Mutating an antibody Fv against a JAB domain-containing protein

The target is a JAB domain-containing protein from Sphingobium: MVAGMRNPASLQLLVLDDEWRPLHRLHADHDWRRTMDALLRWDSRWLAIEQRRTGGLLPHWADIRLTRVLSKRLRPMEIGLADHVIHSGQGRFSFREAGLL

The starting Fv, numbered sequentially along each chain, is: VH: EVQLVQSGAEVKKPGSSVKVSCKASGGIFRDLMISWVRQAPGQGLEWMGVIVPIFDKINYAQKFQGRVTITADESTSTAYMELSSLRSEDTAVYYCARVDLNSLSLSALEYWGQGTLVTVSS VL: NFMLTQPHSVSESPGKTVTISCTRSSGSIYFSSIQWYQQRPGSAPTTVIYDNNKRLSGVPDRFSGSIDSSSNSASLTISGLKTEDEADYYCQSFDYRSKEKVFGGGTKLTVL

Predicted structure:
């Protein structure tokens, strides 16, 4: 994880090709530097965040902050954040569909 | 009970504007994501745009950018869609549809209004 | 933007099974969340399937949805067809680049 950034237990990163097909799935844990090194080796331009939790679907301020911090860190690498999706029970919340991304 | 009640049918001349209302009951209005979808006679469904009051976000389909305006009035629990510079091909049934951001995936259009026929003729 | 292509019409006899396809023209359907709507003549659409394979409350379990990444398509399957299933069916996804909901062209299901 980037220094100071909290890493929820059920967070995954999807590395996508230019047609947004999944290339790799990463468990976003405490080893953020290793994750970023992998992204650079793969030379991918797109990433998505998938998050599963219990409770409500609406993002908490921490979820919104995670998206903003990650987007800022990815920009120098020319990697776009395709979406941030929260799953809870039978429900699904998409940051991009809600206009937050 | 959840309801979306739309304003009545309208007949308009080319070049004019129409404003369709959609009154939502049931639930908390600011938690709703409200889309507008139209259907020309004998044709399929076409998404026009969405308003998400809790985030102060509005998004329009590219096809309608510049001609469509979507607004909401929380005090009356009513969303509005205004389409300007009407043409004959804008003749369609206009639906509002909603999802509650707390109770179901926002990907679905969970409940639909009854539709409003707008006829554009010379 | 991508397109979602559906057959114009399908027909099948009561009691049988029908499958309606929904093929995405570009970009992978894997990342998609596919919805299915039913529209009876003269009525507003109603939701049948959301998030690829989940039934909305009150929808009979003879309706099911699936995704096939190899053909880049989604499918709505209706088993034990009944005459009341005769309707237009639309698939729908979201175009993440343009931030628009995209509907398929619709499929008219005729029962017998």
């Amino acid at each position: 994880m980037v220094a100071g950034m909290r890493n929820p237990a059920s967070l995954q990163l999807l590395v996508l090709d230019d047609e947004w097909r999944p290339l790799h799935r990463l468990h976003a844990d405490h080893d953020w530097r290793r994750t970023m090194d992998a992204l650079l080796r793969w030379d991918s331009r797109w990433l998505a965040i998938e998050q599963r939790r219990t409770g409500g679907l609406l993002p908490h301020w921490a979820d919104i902050r995670l998206t903003r911090v990650l987007s800022k860190r990815l920009r120098p690498m020319e990697i776009g954040l395709a979406d941030h999706v929260i799953h809870s029970g039978q429900g699904r919340f998409s940051f991009r569909e809600a206009g937050l991304l | 009970e959840v309801q979306l009640v739309q304003s009545g049918a309208e007949v308009k001349k080319p070049g004019s504007s129409v404003k369709v209302s959609c009154k939502a009951s049931g639930g908390i209005f600011r938690d709703l994501m409200i889309s507008w979808v139209r259907q020309a006679p004998g044709q399929g469904l076409e998404w026009m745009g969405v308003i998400v009051p809790i985030f102060d976000k509005i998004n329009y389909a590219q096809k309608f950018q510049g001609r469509v305006t979507i607004t909401a009035d929380e005090s009356t629990s009513t969303a509005y869609m205004e389409l300007s510079s009407l043409r004959s091909e804008d003749t369609a049934v206009y639906y509002c549809a909603r999802v509650d951001l707390n109770s179901l995936s926002l990907s679905a259009l969970e409940y639909w209004g009854q539709g409003t026929l707008v006829t554009v003729s010379s | 933007n991508f397109m979602l292509t559906q057959p114009h019409s399908v027909s099948e006899s009561p009691g049988k099974t029908v499958t309606i396809s929904c093929t995405r023209s570009s970009g992978s359907i894997y990342f998609s969340s596919i919805q299915w709507y039913q529209q009876r003549p003269g009525s507003a659409p109603t939701t049948v399937i959301y998030d690829n394979n989940k039934r909305l409350s009150g929808v009979p379990d003879r309706f099911s949805g699936s995704i096939d990444s190899s053909s880049n398509s989604a499918s709505l399957t209706i088993s034990g067809l009944k005459t009341e299933d005769e309707a237009d069916y639309y698939c729908q996804s979201f175009d993440y680049r343009s931030k628009e909901k995209v509907f398929g062209g619709g499929t008219k299901l005729t029962v017998l």

All structures and binding effects described here are computed, not measured.

Where heavy leucine 106 to lysine and light phenylalanine 31 to aspartate are made, predicted affinity drops sharply. In the starting design, heavy Leu106 rests against target Phe93, Ser94 and Glu97, and light Phe31 against target Leu14, Trp20, Ala48 and Asp83. The variant cannot be placed reliably. Burying a charge at either site is probably costly, though the effects cannot be separated. The starting design remains the incumbent, the best so far, on which the next variant is built.

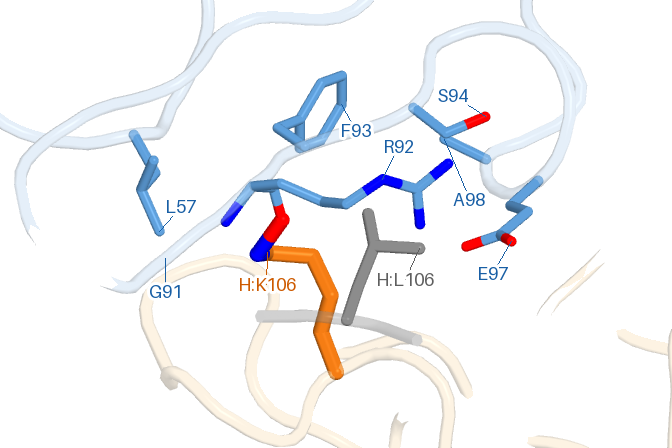
Heavy leucine 106 to lysine, with the old side chain in gray, the new in orange, and target residues including Arg92, Phe93 and Glu97 in blue. The close-ups each come from a single predicted structure, whose polar contacts are dashed; the description keeps to bonds found in a majority of the models.

If heavy serine 103 to threonine and heavy leucine 104 to glycine are introduced, binding is predicted to improve. Neither old residue does much at the interface. Heavy Thr103 only grazes the target, but heavy Gly104 forms a backbone hydrogen bond with target Arg92, as heavy Asn102 now does with target Leu57. Glycine's flexibility may let this loop, CDR-H3, settle closer. Both mutations are carried forward.

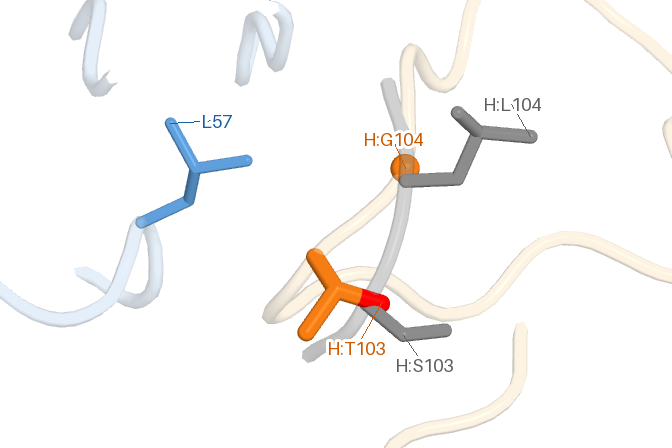
Heavy serine 103 to threonine and leucine 104 to glycine, beside target Leu57.

As long as heavy phenylalanine 55 to isoleucine is included, the binder is expected to fall far behind the incumbent. The ring lies against target Pro59, Phe93 and Leu100, and the variant yields no trustworthy pose. Isoleucine is also hydrophobic, so this patch seems to select for shape or reach as well.

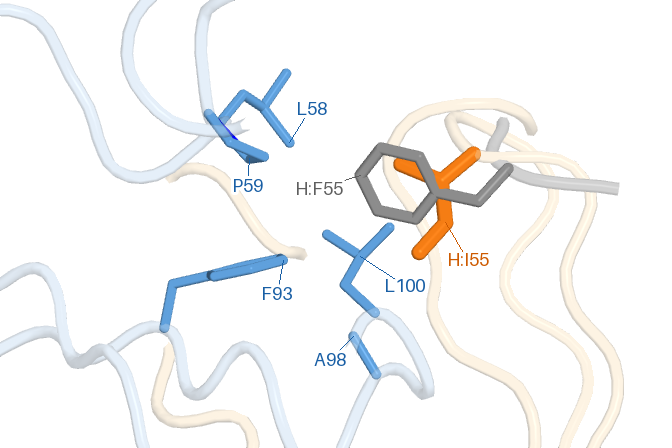
Heavy phenylalanine 55 to isoleucine, among target Pro59, Phe93 and Leu100.

Set against the incumbent, heavy leucine 101 to phenylalanine with light serine 28 to isoleucine is predicted to underperform. Heavy Leu101 contacts target Leu58 and Phe93, while light Ser28 contacts target Glu19. Both replacements are larger and may crowd their neighbours, but the modelled complex is too uncertain to tell.

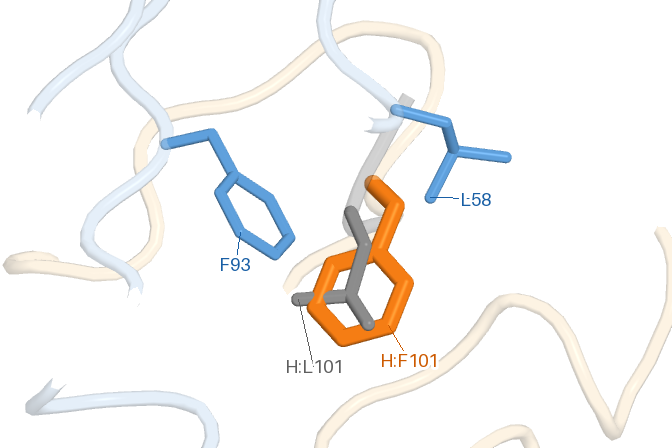
Heavy leucine 101 to phenylalanine, with target Leu58 and Phe93.

The prediction for light serine 33 to threonine is a large improvement. The serine has no steady target contact, and the threonine merely brushes target Arg92. Elsewhere, heavy Leu106 gains contact with target Ala98, and light Tyr50 hydrogen-bonds to the backbone of target Gln90. The added methyl group may steady the surrounding loops, since its direct contact hardly explains so large a gain. This variant becomes the incumbent.

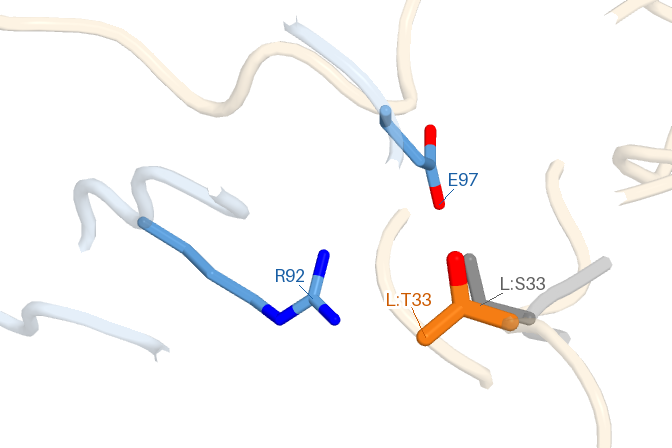
Light serine 33 to threonine, with target Arg92 and Glu97.

Where light tyrosine 50 to threonine and light phenylalanine 94 to arginine are made, computed affinity falls steeply. Light Tyr50 bonds to the backbone of target Gln90, and light Phe94 lies against target Glu97. Arginine might seem a natural partner for that glutamate, yet no dependable pose emerges, and either mutation could be responsible.

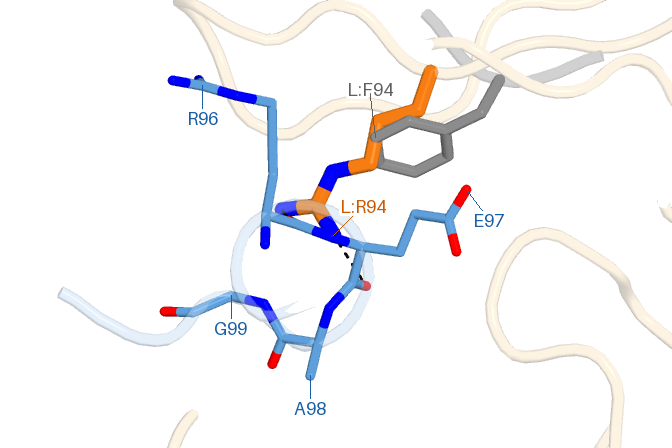
Light phenylalanine 94 to arginine, near target Arg96 and Glu97.

If heavy leucine 101 to valine and light serine 32 to glycine are introduced, modelled binding weakens. The shorter valine barely reaches target Leu58 and Phe93, and glycine gives up the serine's hydrogen bond to target Glu97. Heavy Asn102 also loses bonds to the target backbone. New packing by light Ser28 and Phe31 apparently does not make up the difference.

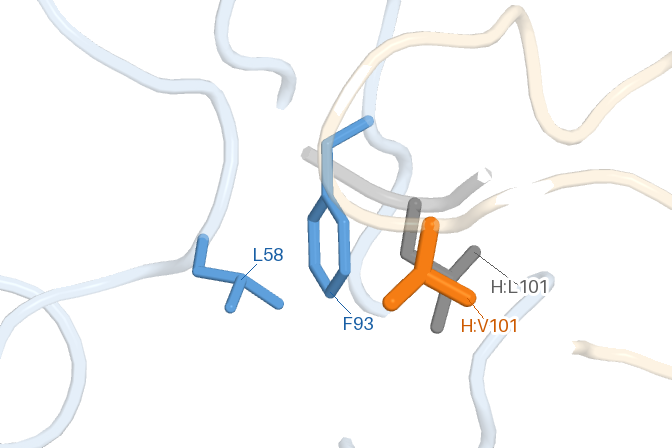
Heavy leucine 101 to valine, with target Leu58 and Phe93.

As long as light phenylalanine 94 to aspartate is included, the binder is predicted to trail the incumbent badly. With no reliable pose, the explanation is an inference: the mutation removes a ring that rests on target Glu97 and puts a negative charge beside another.

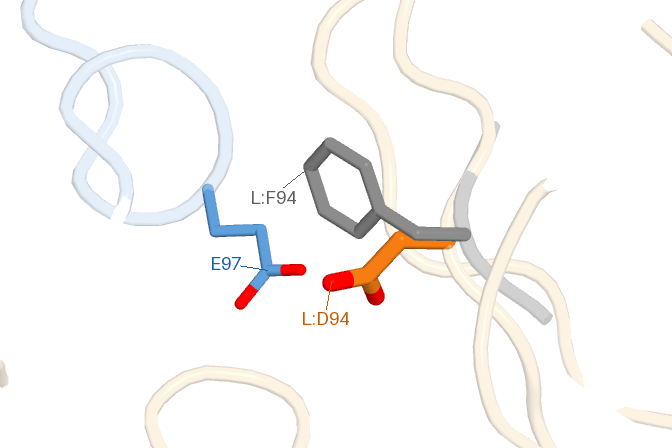
Light phenylalanine 94 to aspartate, beside target Glu97.

Compared with the incumbent, heavy phenylalanine 55 to leucine with light phenylalanine 94 to glutamate is predicted to do far worse. The heavy-chain ring on target Pro59, Phe93 and Leu100 is gone, as is the light-chain ring on target Glu97, and the variant has no convincing placement. The aspartate result suggests that an acid at light position 94 could be enough to cause this.

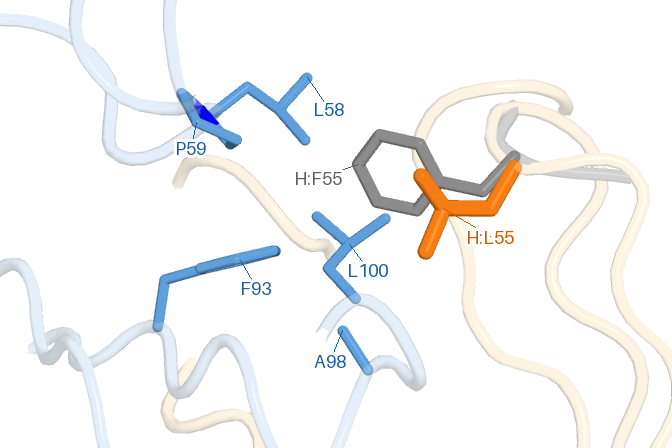
Heavy phenylalanine 55 to leucine, laid onto the incumbent's pose near target Pro59, Phe93 and Leu100.

The prediction for light tyrosine 96 to lysine is a setback. Lysine keeps the tyrosine's contacts with target Trp20 and Arg96 and adds a salt bridge to target Asp83. However, it also sits near the like charge of target Arg92, and heavy Asn102 loses its hold on target Gly56 and Leu57. These costs may outweigh the salt bridge.

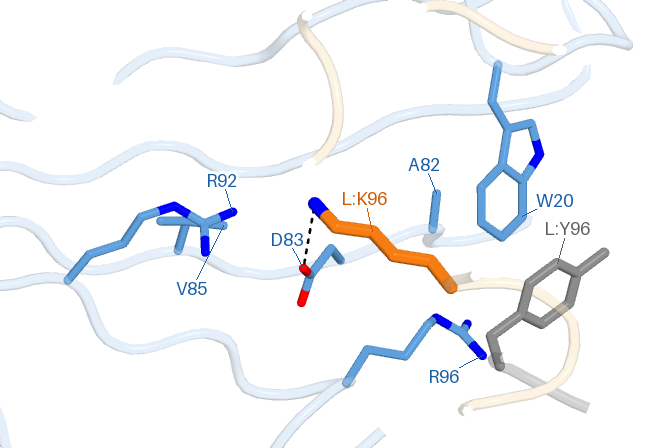
Light tyrosine 96 to lysine, among target Trp20, Asp83, Arg92 and Arg96.

Where heavy phenylalanine 55 to leucine and light phenylalanine 31 to tyrosine are made, predicted affinity is roughly preserved. Heavy Leu55 loses the ring's packing and only grazes target Ala98. Light Tyr31 stays against target Glu19 and Trp20 and adds a hydrogen bond to the backbone of target Asp18, while light Ser32 loses its bond to target Glu97. Gains and losses may cancel, or leucine may suit heavy position 55 better than isoleucine does. The incumbent stays.

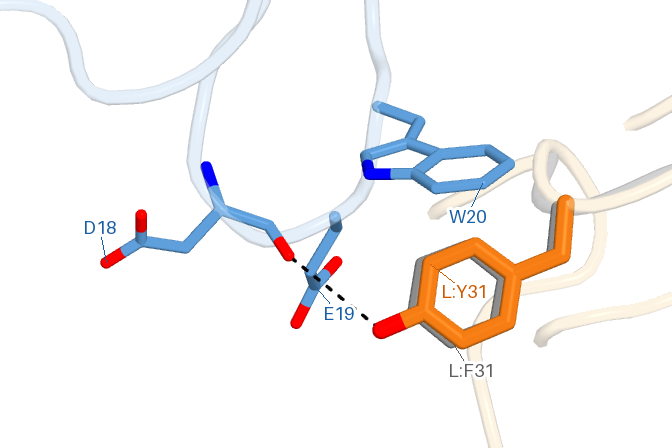
Light phenylalanine 31 to tyrosine, with target Asp18, Glu19 and Trp20.

If light tyrosine 30 to aspartate is introduced, binding is expected to weaken. The tyrosine leans on target Arg21, whereas the aspartate finds no steady partner despite its complementary charge. It is probably too short to replace the broad surface of a ring.

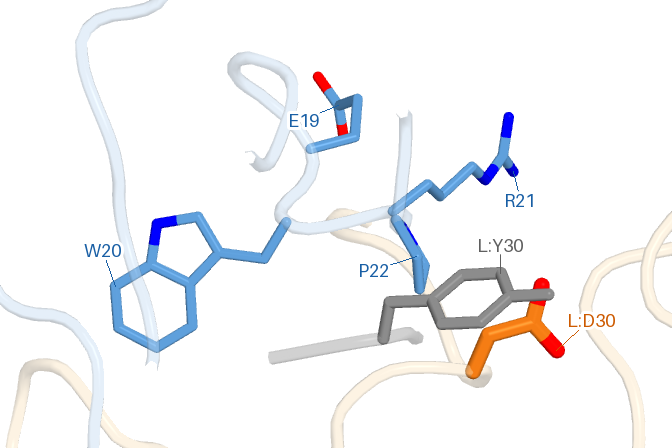
Light tyrosine 30 to aspartate, near target Arg21 and Pro22.

As long as heavy isoleucine 28 to threonine and heavy serine 107 to glycine are included, the binder is predicted to underperform the incumbent. Heavy position 28 has no steady target contact before or after. Heavy Ser107 hydrogen-bonds to target Arg92 and Glu97, while glycine offers only a backbone bond to the latter. The lost hydroxyl is the likelier cause, though it is not tested alone.

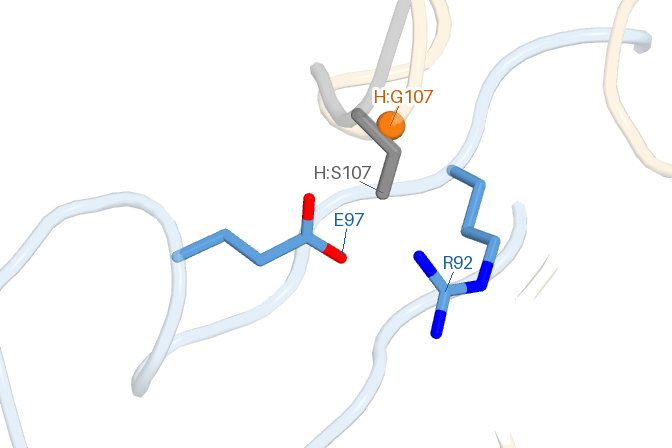
Heavy serine 107 to glycine, with target Arg92 and Glu97.

Set against the incumbent, heavy aspartate 31 to asparagine with heavy leucine 106 to threonine is predicted to come out ahead. Heavy position 31 only brushes target Leu58 either way. Heavy Thr106 keeps the leucine's packing and backbone pairing, and adds hydrogen bonds to the backbone of target Arg92 and Ser94. Threonine, with a methyl and a hydroxyl, plausibly suits a site offering both packing and exposed backbone, although the asparagine may contribute. Heavy Met33 and light Asp51 and Lys54 also gain contacts, while heavy Gly104 loses its bond to target Arg92. Both mutations are kept.

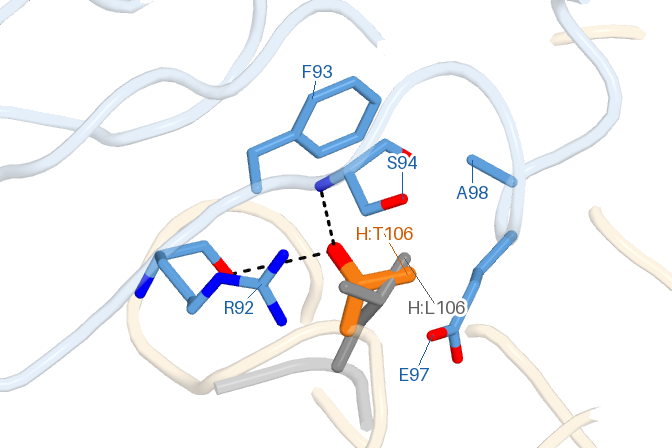
Heavy leucine 106 to threonine, among target Arg92, Phe93, Ser94 and Glu97.

The prediction for light tyrosine 50 to methionine with light phenylalanine 94 to tryptophan is a neutral change. Methionine gives up the bond to target Gln90, while tryptophan covers target Arg96 as well as Glu97. Another aromatic residue thus appears acceptable at light position 94, at least in this pairing. Neither mutation is kept.

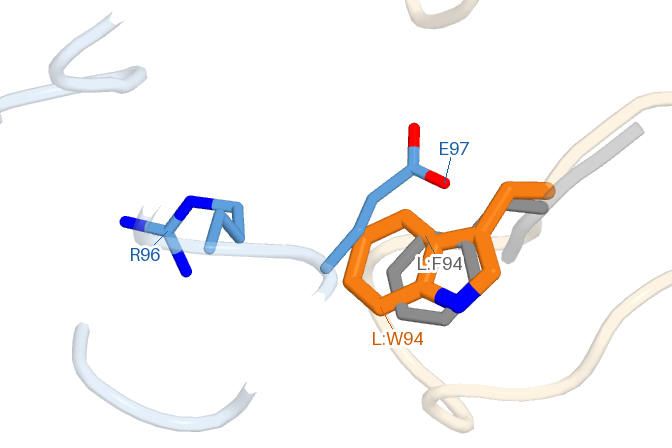
Light phenylalanine 94 to tryptophan, with target Arg96 and Glu97.

Where heavy asparagine 102 to histidine and light tyrosine 96 to leucine are made, computed affinity declines. Heavy Asn102 hydrogen-bonds to the backbone of target Leu57 and Leu58, which histidine scarcely touches. Light Leu96 still contacts target Trp20 and Arg96, so the lost asparagine bonds are the more visible explanation, though not a proven one.

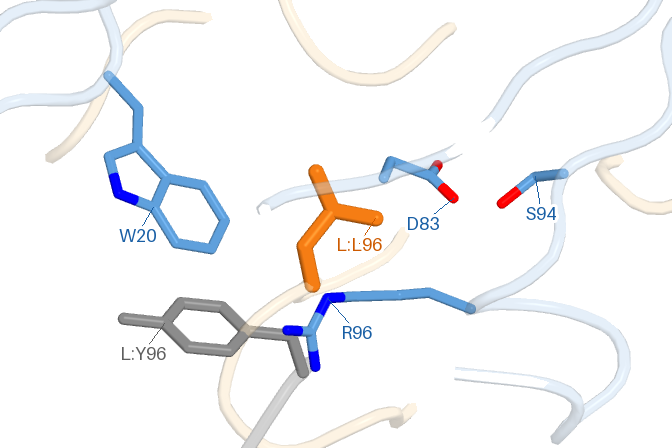
Light tyrosine 96 to leucine, near target Trp20 and Arg96.

If heavy threonine 103 to aspartate and light tyrosine 30 to leucine are introduced, binding is predicted to weaken. Heavy position 103 remains at the fringe of the interface. Light Leu30 loses the packing on target Arg21 and only skims target Pro22. This fits a preference for a ring there, but the new heavy-chain charge may also matter.

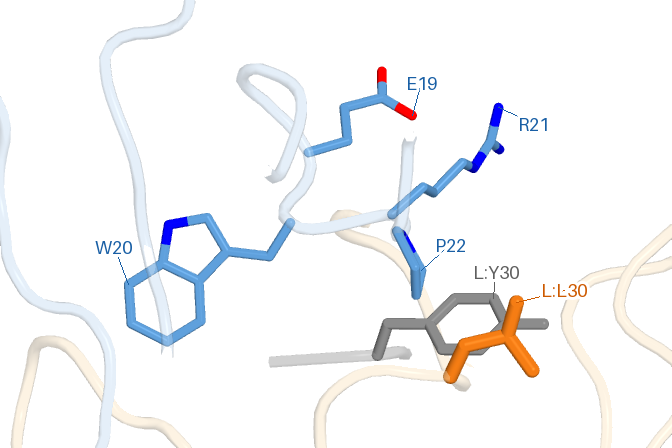
Light tyrosine 30 to leucine, near target Arg21 and Pro22.

As long as heavy threonine 103 to serine and heavy glycine 104 to leucine are included, the binder is expected to lag behind the incumbent. These restore the starting residues, and both positions touch the target only lightly either way. Contacts shift elsewhere, with heavy Asn102 leaving target Gly56 and heavy Thr106 no longer packing against target Ser94. The pair therefore seems to act through the shape of the loop.

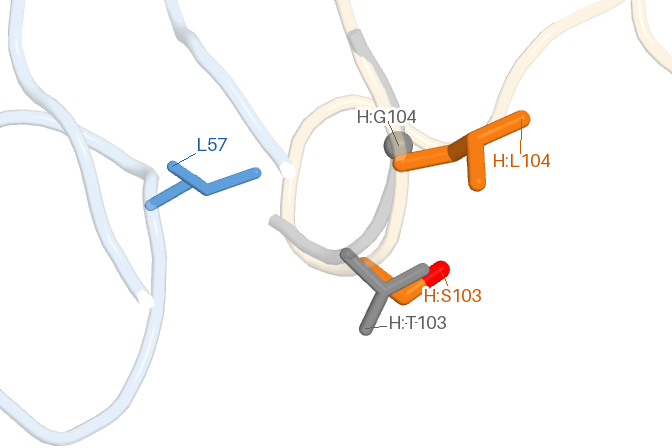
Heavy threonine 103 to serine and glycine 104 to leucine, beside target Leu57.

The best design overall carries heavy Asn31, Thr103, Gly104 and Thr106 with light Thr33. It has a confidently modelled interface and is predicted to bind far better than the start: VH: EVQLVQSGAEVKKPGSSVKVSCKASGGIFRNLMISWVRQAPGQGLEWMGVIVPIFDKINYAQKFQGRVTITADESTSTAYMELSSLRSEDTAVYYCARVDLNTGSTSALEYWGQGTLVTVSS VL: NFMLTQPHSVSESPGKTVTISCTRSSGSIYFSTIQWYQQRPGSAPTTVIYDNNKRLSGVPDRFSGSIDSSSNSASLTISGLKTEDEADYYCQSFDYRSKEKVFGGGTKLTVL

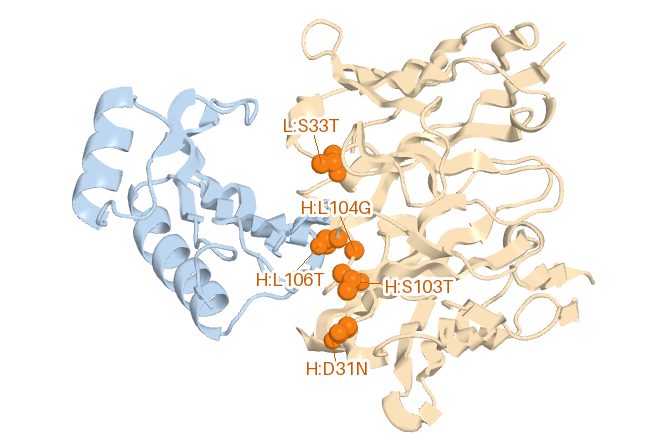
The whole final complex, with the target in pale blue, the binder in pale orange and the side chains that differ from the start as orange spheres.

The predictions favor a binder whose CDR-H3 hydrogen-bonds to the target's exposed backbone through small polar side chains: heavy Asn102 at target Leu57 and Leu58, and heavy Ser105 and Thr106 around target Arg92. Target Glu97 is met by heavy Ser107 and light Ser32 and Lys101, and target Arg92 by light Asp51. Light Thr33 and the heavy Thr103 and Gly104 pair help despite little direct contact, probably by shaping the loops.

Around this polar core, the predictions favor well-fitted hydrophobic and aromatic groups: heavy Phe55 and Leu101 at target Phe93, a ring at light position 94 over target Glu97, and rings at light positions 30, 31 and 96 along target Glu19 to Arg21. They argue against charges at light positions 30, 94 and 96, even where an opposite charge lies nearby, and against isoleucine at heavy position 55. On the weaker evidence of paired mutations, they also discourage resizing heavy Leu101, replacing heavy Asn102 or Ser107, and putting a charge at heavy position 106 or light position 31.